# Changing a nanobody's side chains against 8-oxo-dGTP diphosphatase

A leucine on a β-strand of the target, 8-oxo-dGTP diphosphatase from Spirochaetota, sat among the hydrophobic side chains of the starting nanobody. All structures and effects described here came from computation, not from experiment.

Target sequence: MRSMRVVAAVIIKDGRIFAAQRNAFGPLAGKWEFPGGKIKEGESPVCALKREIREELGIEIEVHSPFLTVDHSYPTFDITLESYRCSLTEGTITLNEHLSCGWFSLEELERLDWAAADLPIVSHLGRELG

Starting nanobody: QVQLVESGGGSVQAGGSLRLSCAASGSISSFGLLAWFRQAPGKGREGVAVIITGASVTDAVKGRFTISQDNAKNTLYLQMNSLKPEDTAMYYCAAGTRRPYPGIGDPYPPWRYWGQGTQVTVSS

Co-folded model of the target and the binder:
């Protein structure tokens, strides 16, 4: 069974954290996530993250450092979710794939209906910023 | 205040076609999100097709279903071709806005408005 390698961006601006709501399809439909996507074969995690954020949100980011890596098992697949600290450098957010998005305080972030793999990242943010 | 009313459901043999319509009481072009969901007996409600920036459909119906809208008629459509027994379900029209949620003062999910549903039954 293969585990998917997925990158995710933890984007913080003015003390608020960016999150986006997944599209309406599949077992994770409508769940909230830190935006990102799959790493392609031969692609570095940083390049994958910049590409995915550009494709999904229409913005440019600077990728600073690893934040947290989460290994998670869903009923039909496994993922390794590699999250990175990022900042927004250019552009205005356009929702090309996500249903919704926002900039959240920690309290607001905790109220979102998160995809299970993203929950440890939310908890880690609470310890780091709280 | 916005009402969505589905029509066009019914019974059809496998391989057949149906076109579902969803009439809105207000301007459909004011919504950033338009979708069809379905719910088969004993199952949860699932997304079938959505219009965000562009139109897309779930993998199970790719090549068979097409979502579209007619802003002049305030109507959302679902064209369903090559129907299979597993497409049997109550089909719901949904609409919403792309407001950030929560944290910008809107605690509601993006799908604010729902129709009452139209039944599609596909016999083998």
């Amino acid at each position: 069974m293969r585990s998917m390698r997925v990158v995710a961006a933890v984007i913080i601006k003015d003390g608020r954290i960016f999150a986006a709501q997944r599209n309406a399809f599949g077992p994770l439909a409508g769940k909230w996530e830190f935006p990102g996507g799959k790493i392609k074969e031969g692609e570095s995690p940083v390049c994958a993250l910049k590409r995915e954020i550009r494709e999904e949100l229409g913005i440019e980011i600077e990728v600073h450092s690893p934040f947290l890596t989460v290994d998670h098992s869903y009923p039909t697949f496994d993922i390794t979710l590699e999250s990175y600290r990022c900042s927004l450098t250019e552009g205005t957010i356009t929702l090309n794939e996500h249903l919704s998005c926002g900039w959240f305080s920690l309290e607001e972030l905790e109220r979102l209906d998160w995809a299970a793999a993203d929950l440890p990242i939310v908890s880690h943010l609470g310890r780091e910023l709280g | 205040q916005v009402q969505l009313v589905e029509s066009g459901g019914g019974s059809v043999q496998a391989g057949g076609s149906l076109r579902l319509s969803c009439a809105a009481s207000g301007s459909i072009s004011s919504f950033g999100l338009l979708a069809w969901f379905r719910q088969a007996p004993g199952k949860g409600r699932e997304g079938v097709a959505v219009i965000i920036t562009g139109a897309s459909v779930t993998d199970a119906v790719k090549g068979r279903f097409t979502i579209s809208q007619d802003n002049a008629k305030n109507t959302l459509y679902l064209q369903m071709n090559s129907l299979k027994p597993e497409d049997t379900a109550m089909y719901y029209c949904a609409a919403g806005t792309r407001r950030p949620y929560p944290g910008i003062g809107d605690p509601y999910p993006p799908w604010r408005y729902w129709g009452q549903g139209t039944q599609v039954t596909v016999s083998s």

Numbering runs sequentially along each chain and follows no antibody scheme. Residues belong to the binder unless marked as the target's.

That leucine, target Leu99, touched Leu33 in CDR1, Ile52 in CDR2, and Pro110 and Trp111 in CDR3. Nearby, Val50 and Thr58 rested on target Phe25. Each step was made from, and compared with, the best design so far, called the incumbent.

## Step 1: Asparagine in place of Thr53

Asparagine in place of Thr53 was flagged as a predicted loss of affinity. This CDR2 threonine had hydrogen-bonded to the backbone of target Leu95, whereas the variant could not be placed reliably. Asparagine is also polar, but its different reach may have suited that bond poorly. Thr53 stayed.

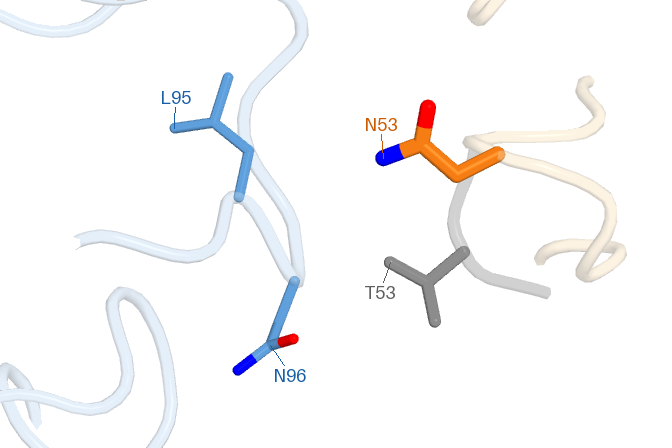
Asparagine (orange) in place of Thr53 (gray), laid onto the earlier pose beside target Leu95 and Asn96 (blue). Throughout, dashed lines are the polar contacts of just the one model drawn; the text follows the consensus of the predictions, so the two can differ.

## Step 2: Serine in place of Ile52

With serine in place of Ile52, the binder was expected to bind less tightly. Ile52 had packed against target Leu99, and no dependable pose emerged without it. A small hydroxyl side chain probably offered too little nonpolar surface, and the change was dropped.

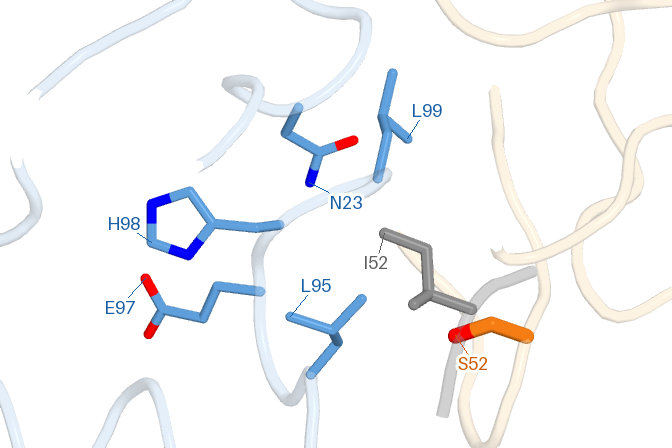
Serine in place of Ile52, laid onto the earlier pose near target Asn23, Leu95, Glu97, His98 and Leu99.

## Step 3: Glutamine in place of Arg99

When glutamine was put in place of Arg99, predicted affinity rose. Both residues hydrogen-bonded to target Ser100 through the CDR3 backbone, so that bond did not explain the benefit of removing a positive charge. Elsewhere, framework Phe37 gained packing on target Ala24, while Ile52 lost it on target Leu99. The variant became the incumbent.

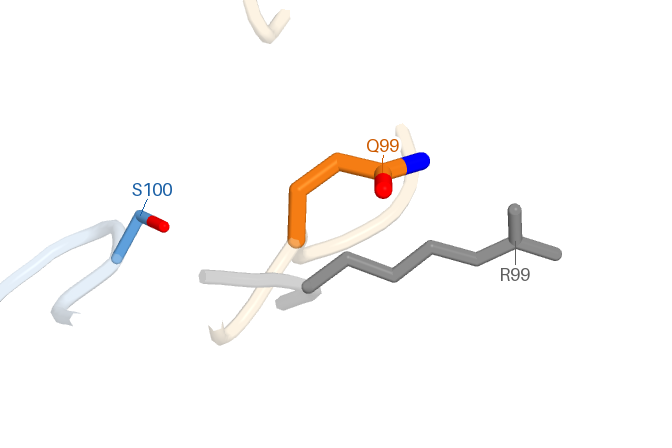
Glutamine in place of Arg99, beside target Ser100.

## Step 4: Arginine, tyrosine, glutamine and tyrosine in place of Ala55, Val57, Thr58 and Pro102

Applied together, arginine in place of Ala55, tyrosine in place of Val57, glutamine in place of Thr58 and tyrosine in place of Pro102 were predicted to disfavor binding. In CDR2, Ala55 had lacked a steady partner, Val57 had grazed target Phe25, and Thr58 had packed on that ring. In CDR3, Pro102 by then lay against target Trp32.

The variant's pose was uncertain. Every change added bulk, but none could be blamed individually, and the set was discarded.

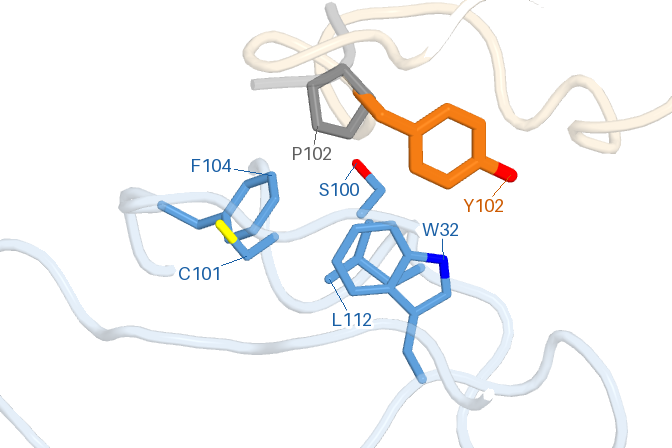
Tyrosine in place of Pro102, with target Trp32, Phe104 and Leu112 among the residues drawn.

## Step 5: Alanine in place of Leu33, leucine in place of Arg98

The variant with alanine in place of Leu33 and leucine in place of Arg98 showed a large computed loss in affinity. Leu33 had touched target Leu99, and Arg98 in CDR3 had covered target Leu95 and Leu99. No trustworthy pose remained. Shortening both side chains may have uncovered this hydrophobic patch, though their effects were not separated. The incumbent stood.

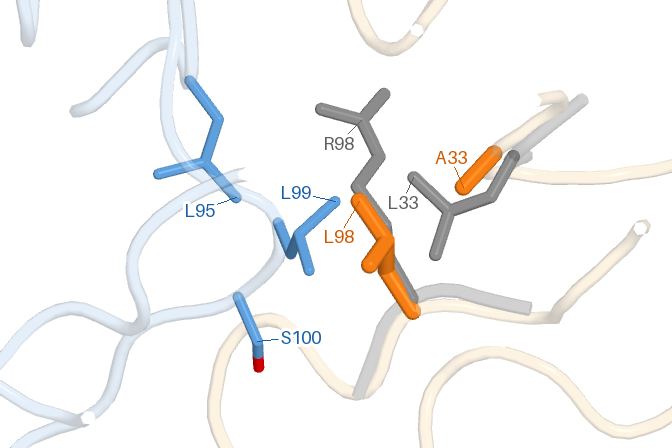
Leucine in place of Arg98 and alanine in place of Leu33, near target Leu95, Leu99 and Ser100.

## Step 6: Tyrosine in place of Pro102

Tyrosine in place of Pro102, on its own, was flagged as a predicted affinity loss. Proline had rested on target Trp32, while the variant had no well-defined placement. The loop as it then stood may have been unable to accommodate a large ring, and proline remained.

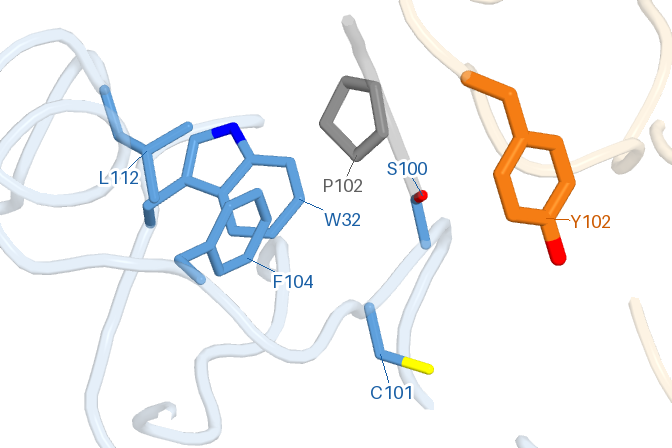
Tyrosine in place of Pro102, laid onto the earlier pose near target Trp32, Phe104 and Leu112.

## Step 7: Serine, lysine, valine and serine in place of Thr58, Arg98, Pro100 and Gly103

With serine in place of Thr58, lysine in place of Arg98, valine in place of Pro100 and serine in place of Gly103, the binder was expected to bind more tightly. Ser58 still met target Phe25, and Lys98 kept target Leu95 but released target Leu99. Where Pro100 had only skimmed the target strand from Ser100 to Gly102, Val100 packed on target Leu95 and Cys101. Ser103 brushed target Arg16, Trp103 and Glu108, where glycine had held no steady contact.

Gln99 gained a backbone-to-backbone hydrogen bond with target Cys101, Thr53 bonded to target Asn96, and Tyr101 lost its packing on target Glu108. Removing proline may have let CDR3 pair with the target strand, although no change was isolated. All four were carried forward.

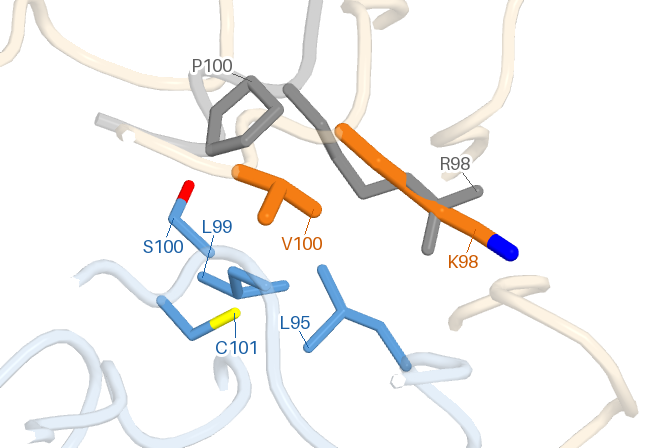
Valine in place of Pro100 and lysine in place of Arg98, with target Leu95, Leu99, Ser100 and Cys101.

## Step 8: Leucine in place of Gly105

When leucine was put in place of Gly105, modelled affinity fell. The glycine had lightly touched target Glu108, and leucine found no lasting partner. Its bulk may have hindered the CDR3 loop without adding any packing, and it was not kept.

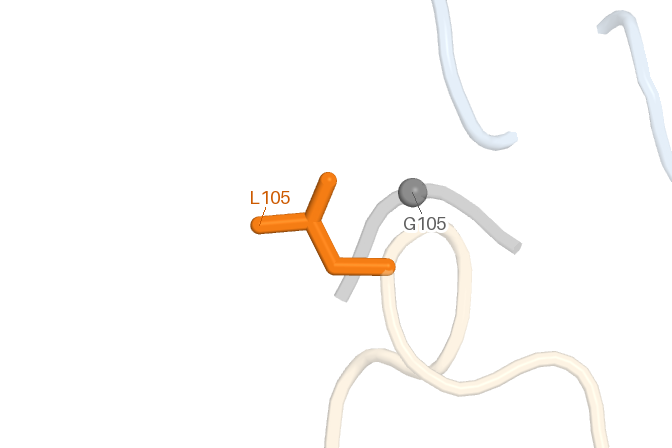
Leucine in place of Gly105, with the old binder laid onto the new pose and no target residue close enough to draw.

## Step 9: Leucine in place of Ile104

Applied to the incumbent, leucine in place of Ile104 was predicted to favor binding. Isoleucine had grazed target Glu108 and leucine made no steady contact, so the contacts left the gain unexplained. Moving the side-chain branch away from the backbone perhaps eased the shape of CDR3. Leu104 was retained.

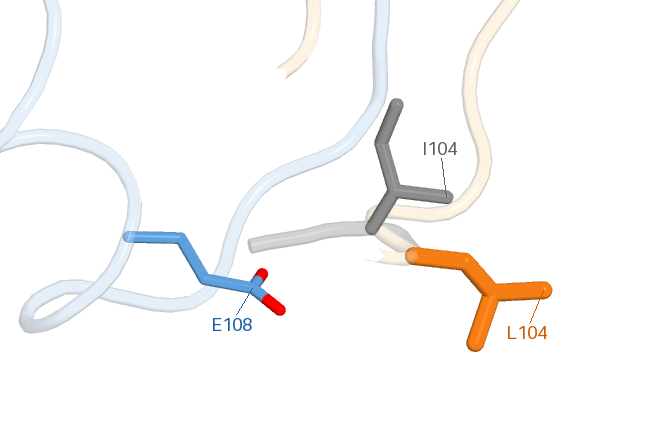
Leucine in place of Ile104, near target Glu108.

## Step 10: Asparagine in place of Gln99

The variant with asparagine in place of Gln99 showed a large predicted loss in affinity. Gln99 had paired its backbone with that of target Cys101, but the variant could not be positioned with confidence. Arginine and glutamine had both supported backbone bonding here, which suggested that a polar group held closer to the main chain disturbed it. Gln99 stayed.

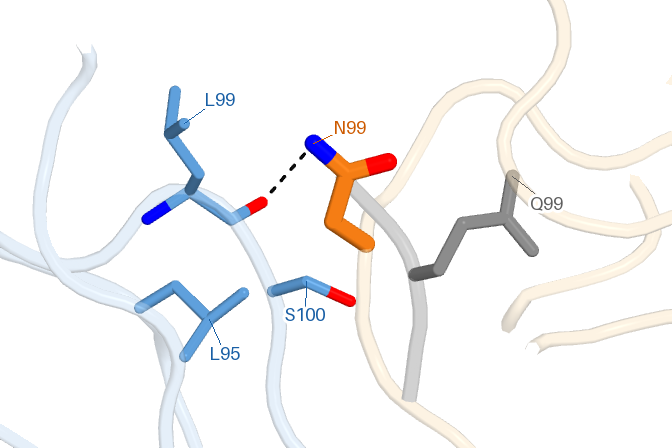
Asparagine in place of Gln99, near target Leu95, Leu99 and Ser100.

## Step 11: Glycine in place of Pro110

Glycine in place of Pro110 was flagged for a steep drop in predicted affinity. The proline had packed on target Gln21 and Leu99, and the variant's pose was unresolved. Glycine probably cost both a nonpolar surface and a restraint on CDR3, and it was rejected.

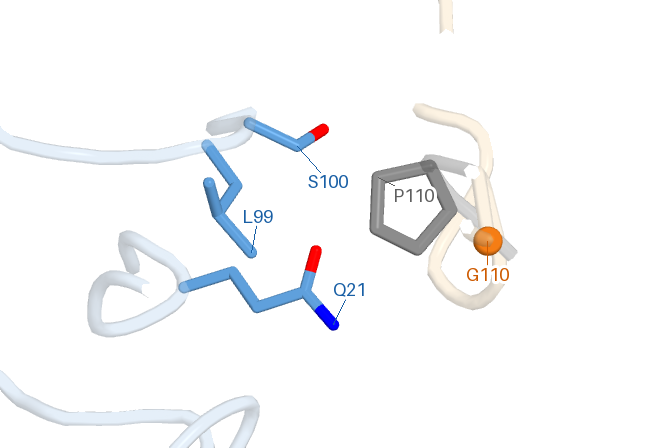
Glycine in place of Pro110, near target Gln21, Leu99 and Ser100.

## Step 12: Tyrosine in place of Pro102

With tyrosine in place of Pro102, the binder was expected to bind more tightly. In this incumbent, proline only just reached target Trp103. Tyrosine packed on that indole and hydrogen-bonded through its backbone to target Arg16. Leu104 also gained packing on target Phe104 and Glu108, plus a backbone hydrogen bond to the latter.

The same change had lost in step 6, so the intervening changes had presumably repositioned the loop where an aromatic ring could fit. This time it was carried forward.

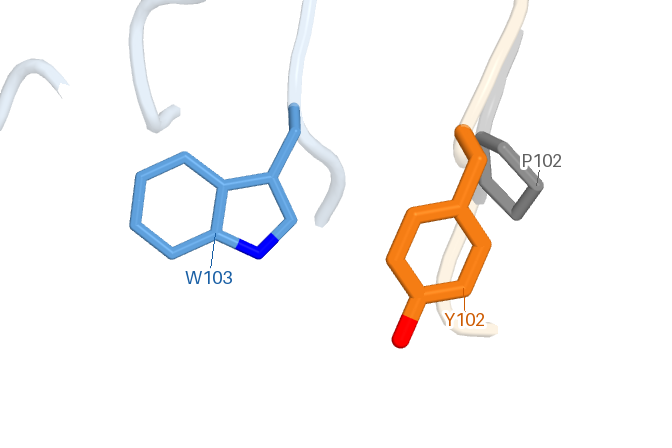
Tyrosine in place of Pro102, beside target Trp103.

## Step 13: Serine in place of Gly105

When serine was put in place of Gly105, predicted affinity held about level. Neither residue kept a steady contact with the target. This CDR3 position seemed to tolerate a small side chain better than it had leucine, but the incumbent kept glycine.

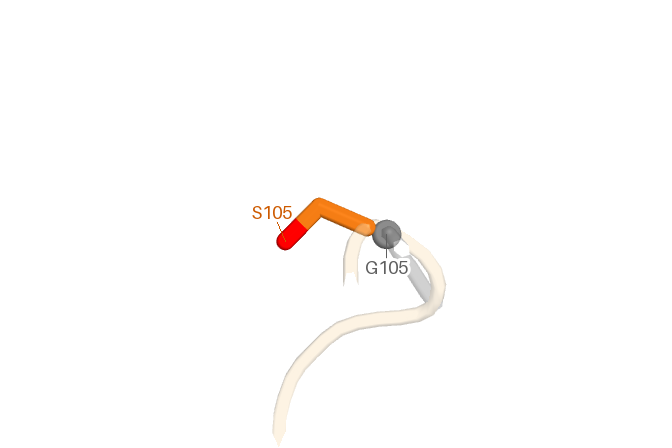
Serine in place of Gly105, with no target residue near enough to draw.

## Step 14: Glutamine in place of Thr97, leucine in place of Pro107

Applied together, glutamine in place of Thr97 and leucine in place of Pro107 favored binding in the prediction. Neither old CDR3 residue had engaged the target steadily. Gln97 now brushed target Leu99, and Leu107 packed on target Trp32. Tyr101 gained contact with target Ser100, while Leu104 left target Phe104 and Leu112.

Leucine against an indole was a plausible hydrophobic gain, but the credit belonged to the pair. Both joined the incumbent.

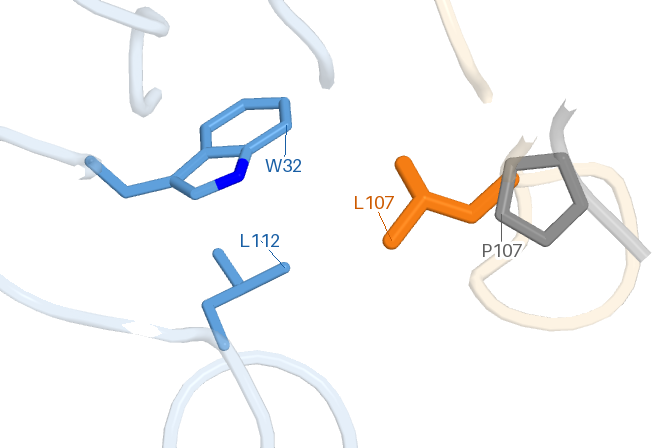
Leucine in place of Pro107, with target Trp32 and Leu112.

## Step 15: Phenylalanine in place of Leu107

The variant with phenylalanine in place of Leu107 showed essentially no change in computed affinity. The ring made only glancing contact with target Trp32, where leucine had packed, but Leu104 regained target Phe104. These shifts may have cancelled out, and Leu107 stayed.

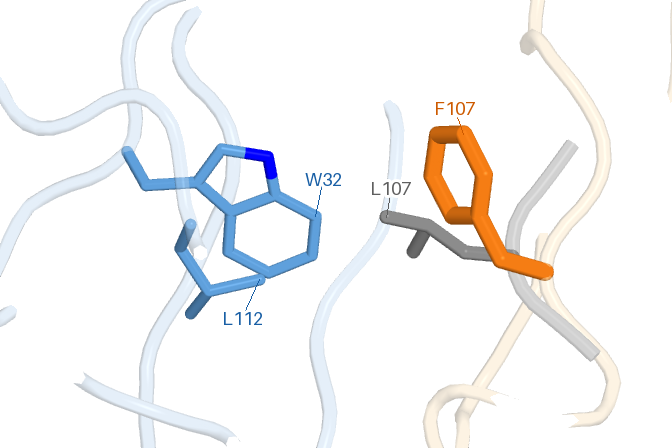
Phenylalanine in place of Leu107, with target Trp32 and Leu112.

## Step 16: Arginine in place of Pro110

Arginine in place of Pro110 was flagged as a large predicted affinity loss. Arginine still touched target Leu99 and replaced proline's packing on target Gln21 with a hydrogen bond, while Thr53 lost its packing on target Asn96. Those contacts hardly explained so large a drop. Together with the glycine result, it suggested that proline's rigid ring mattered. Pro110 remained.

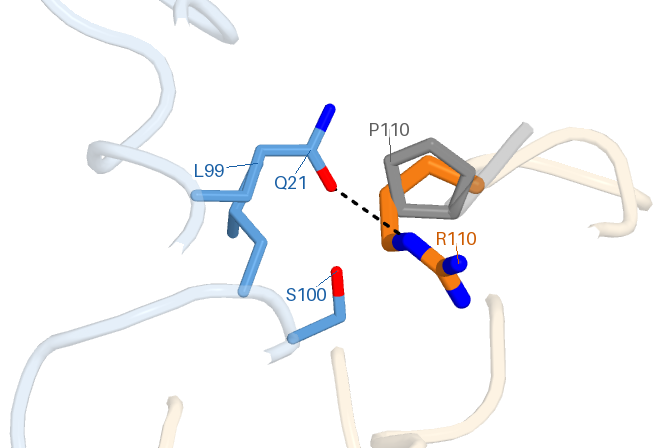
Arginine in place of Pro110, near target Gln21, Leu99 and Ser100.

## Step 17: Tyrosine in place of Val57, alanine in place of Tyr101

With tyrosine in place of Val57 and alanine in place of Tyr101, tighter binding was expected. Tyr57, like valine, merely grazed target Phe25. Ala101 gave up tyrosine's packing on target Ser100 and Phe104 but preserved the backbone pairing with target Cys101 and Trp103.

In CDR2, Val50 gained packing on target Asn23 and Ser56 hydrogen-bonded to it, while Thr53 lost its bond to the backbone of target Leu95. Gln99 gained a backbone bond to target Ser100. The two changes may together have let the binder settle differently, and both were kept.

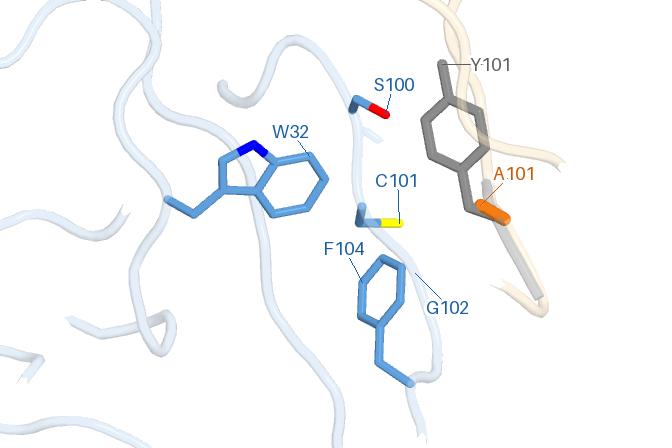
Alanine in place of Tyr101, with target Trp32, Ser100, Cys101, Gly102 and Phe104.

## The resulting design

The incumbent after step 17 was the best design overall, with predicted binding far better than at the start.

Final nanobody: QVQLVESGGGSVQAGGSLRLSCAASGSISSFGLLAWFRQAPGKGREGVAVIITGASYSDAVKGRFTISQDNAKNTLYLQMNSLKPEDTAMYYCAAGQKQVAYSLGDLYPPWRYWGQGTQVTVSS

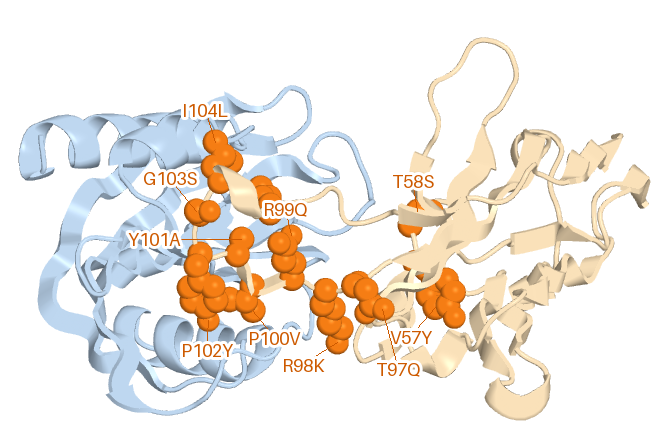
The whole final complex, with the target pale blue, the binder pale orange and side chains that differ from the start as orange spheres.

## What this target wanted from a binder

The predictions favored a CDR3 that ran along the target strand, with the backbones of Gln99 and Ala101 pairing with target Cys101, and Ala101 also with target Trp103. Glutamine was preferred at binder position 99, while alanine sufficed at 101. Nonpolar surfaces flanked this pairing: Lys98 lay on target Leu95, Val100 on target Ile93 and Cys101, Leu104 on target Glu108 and Arg111, and Leu107 on target Trp32. Tyr102 suited target Trp103, but only after other changes were in place.

The favored design also kept Leu33, Pro110 and Trp111 around target Leu99. In CDR2, it retained hydrophobic Ile52 and hydrogen-bonding Thr53 near target Asn96, with Val50, Ser56 and Ser58 against target Phe25.

The predictions argued most strongly against replacing Pro110, shortening Gln99 to asparagine, or combining alanine at binder position 33 with leucine at 98. They also disfavored serine at binder position 52, asparagine at 53 and leucine at 105, where a small residue was the safer choice.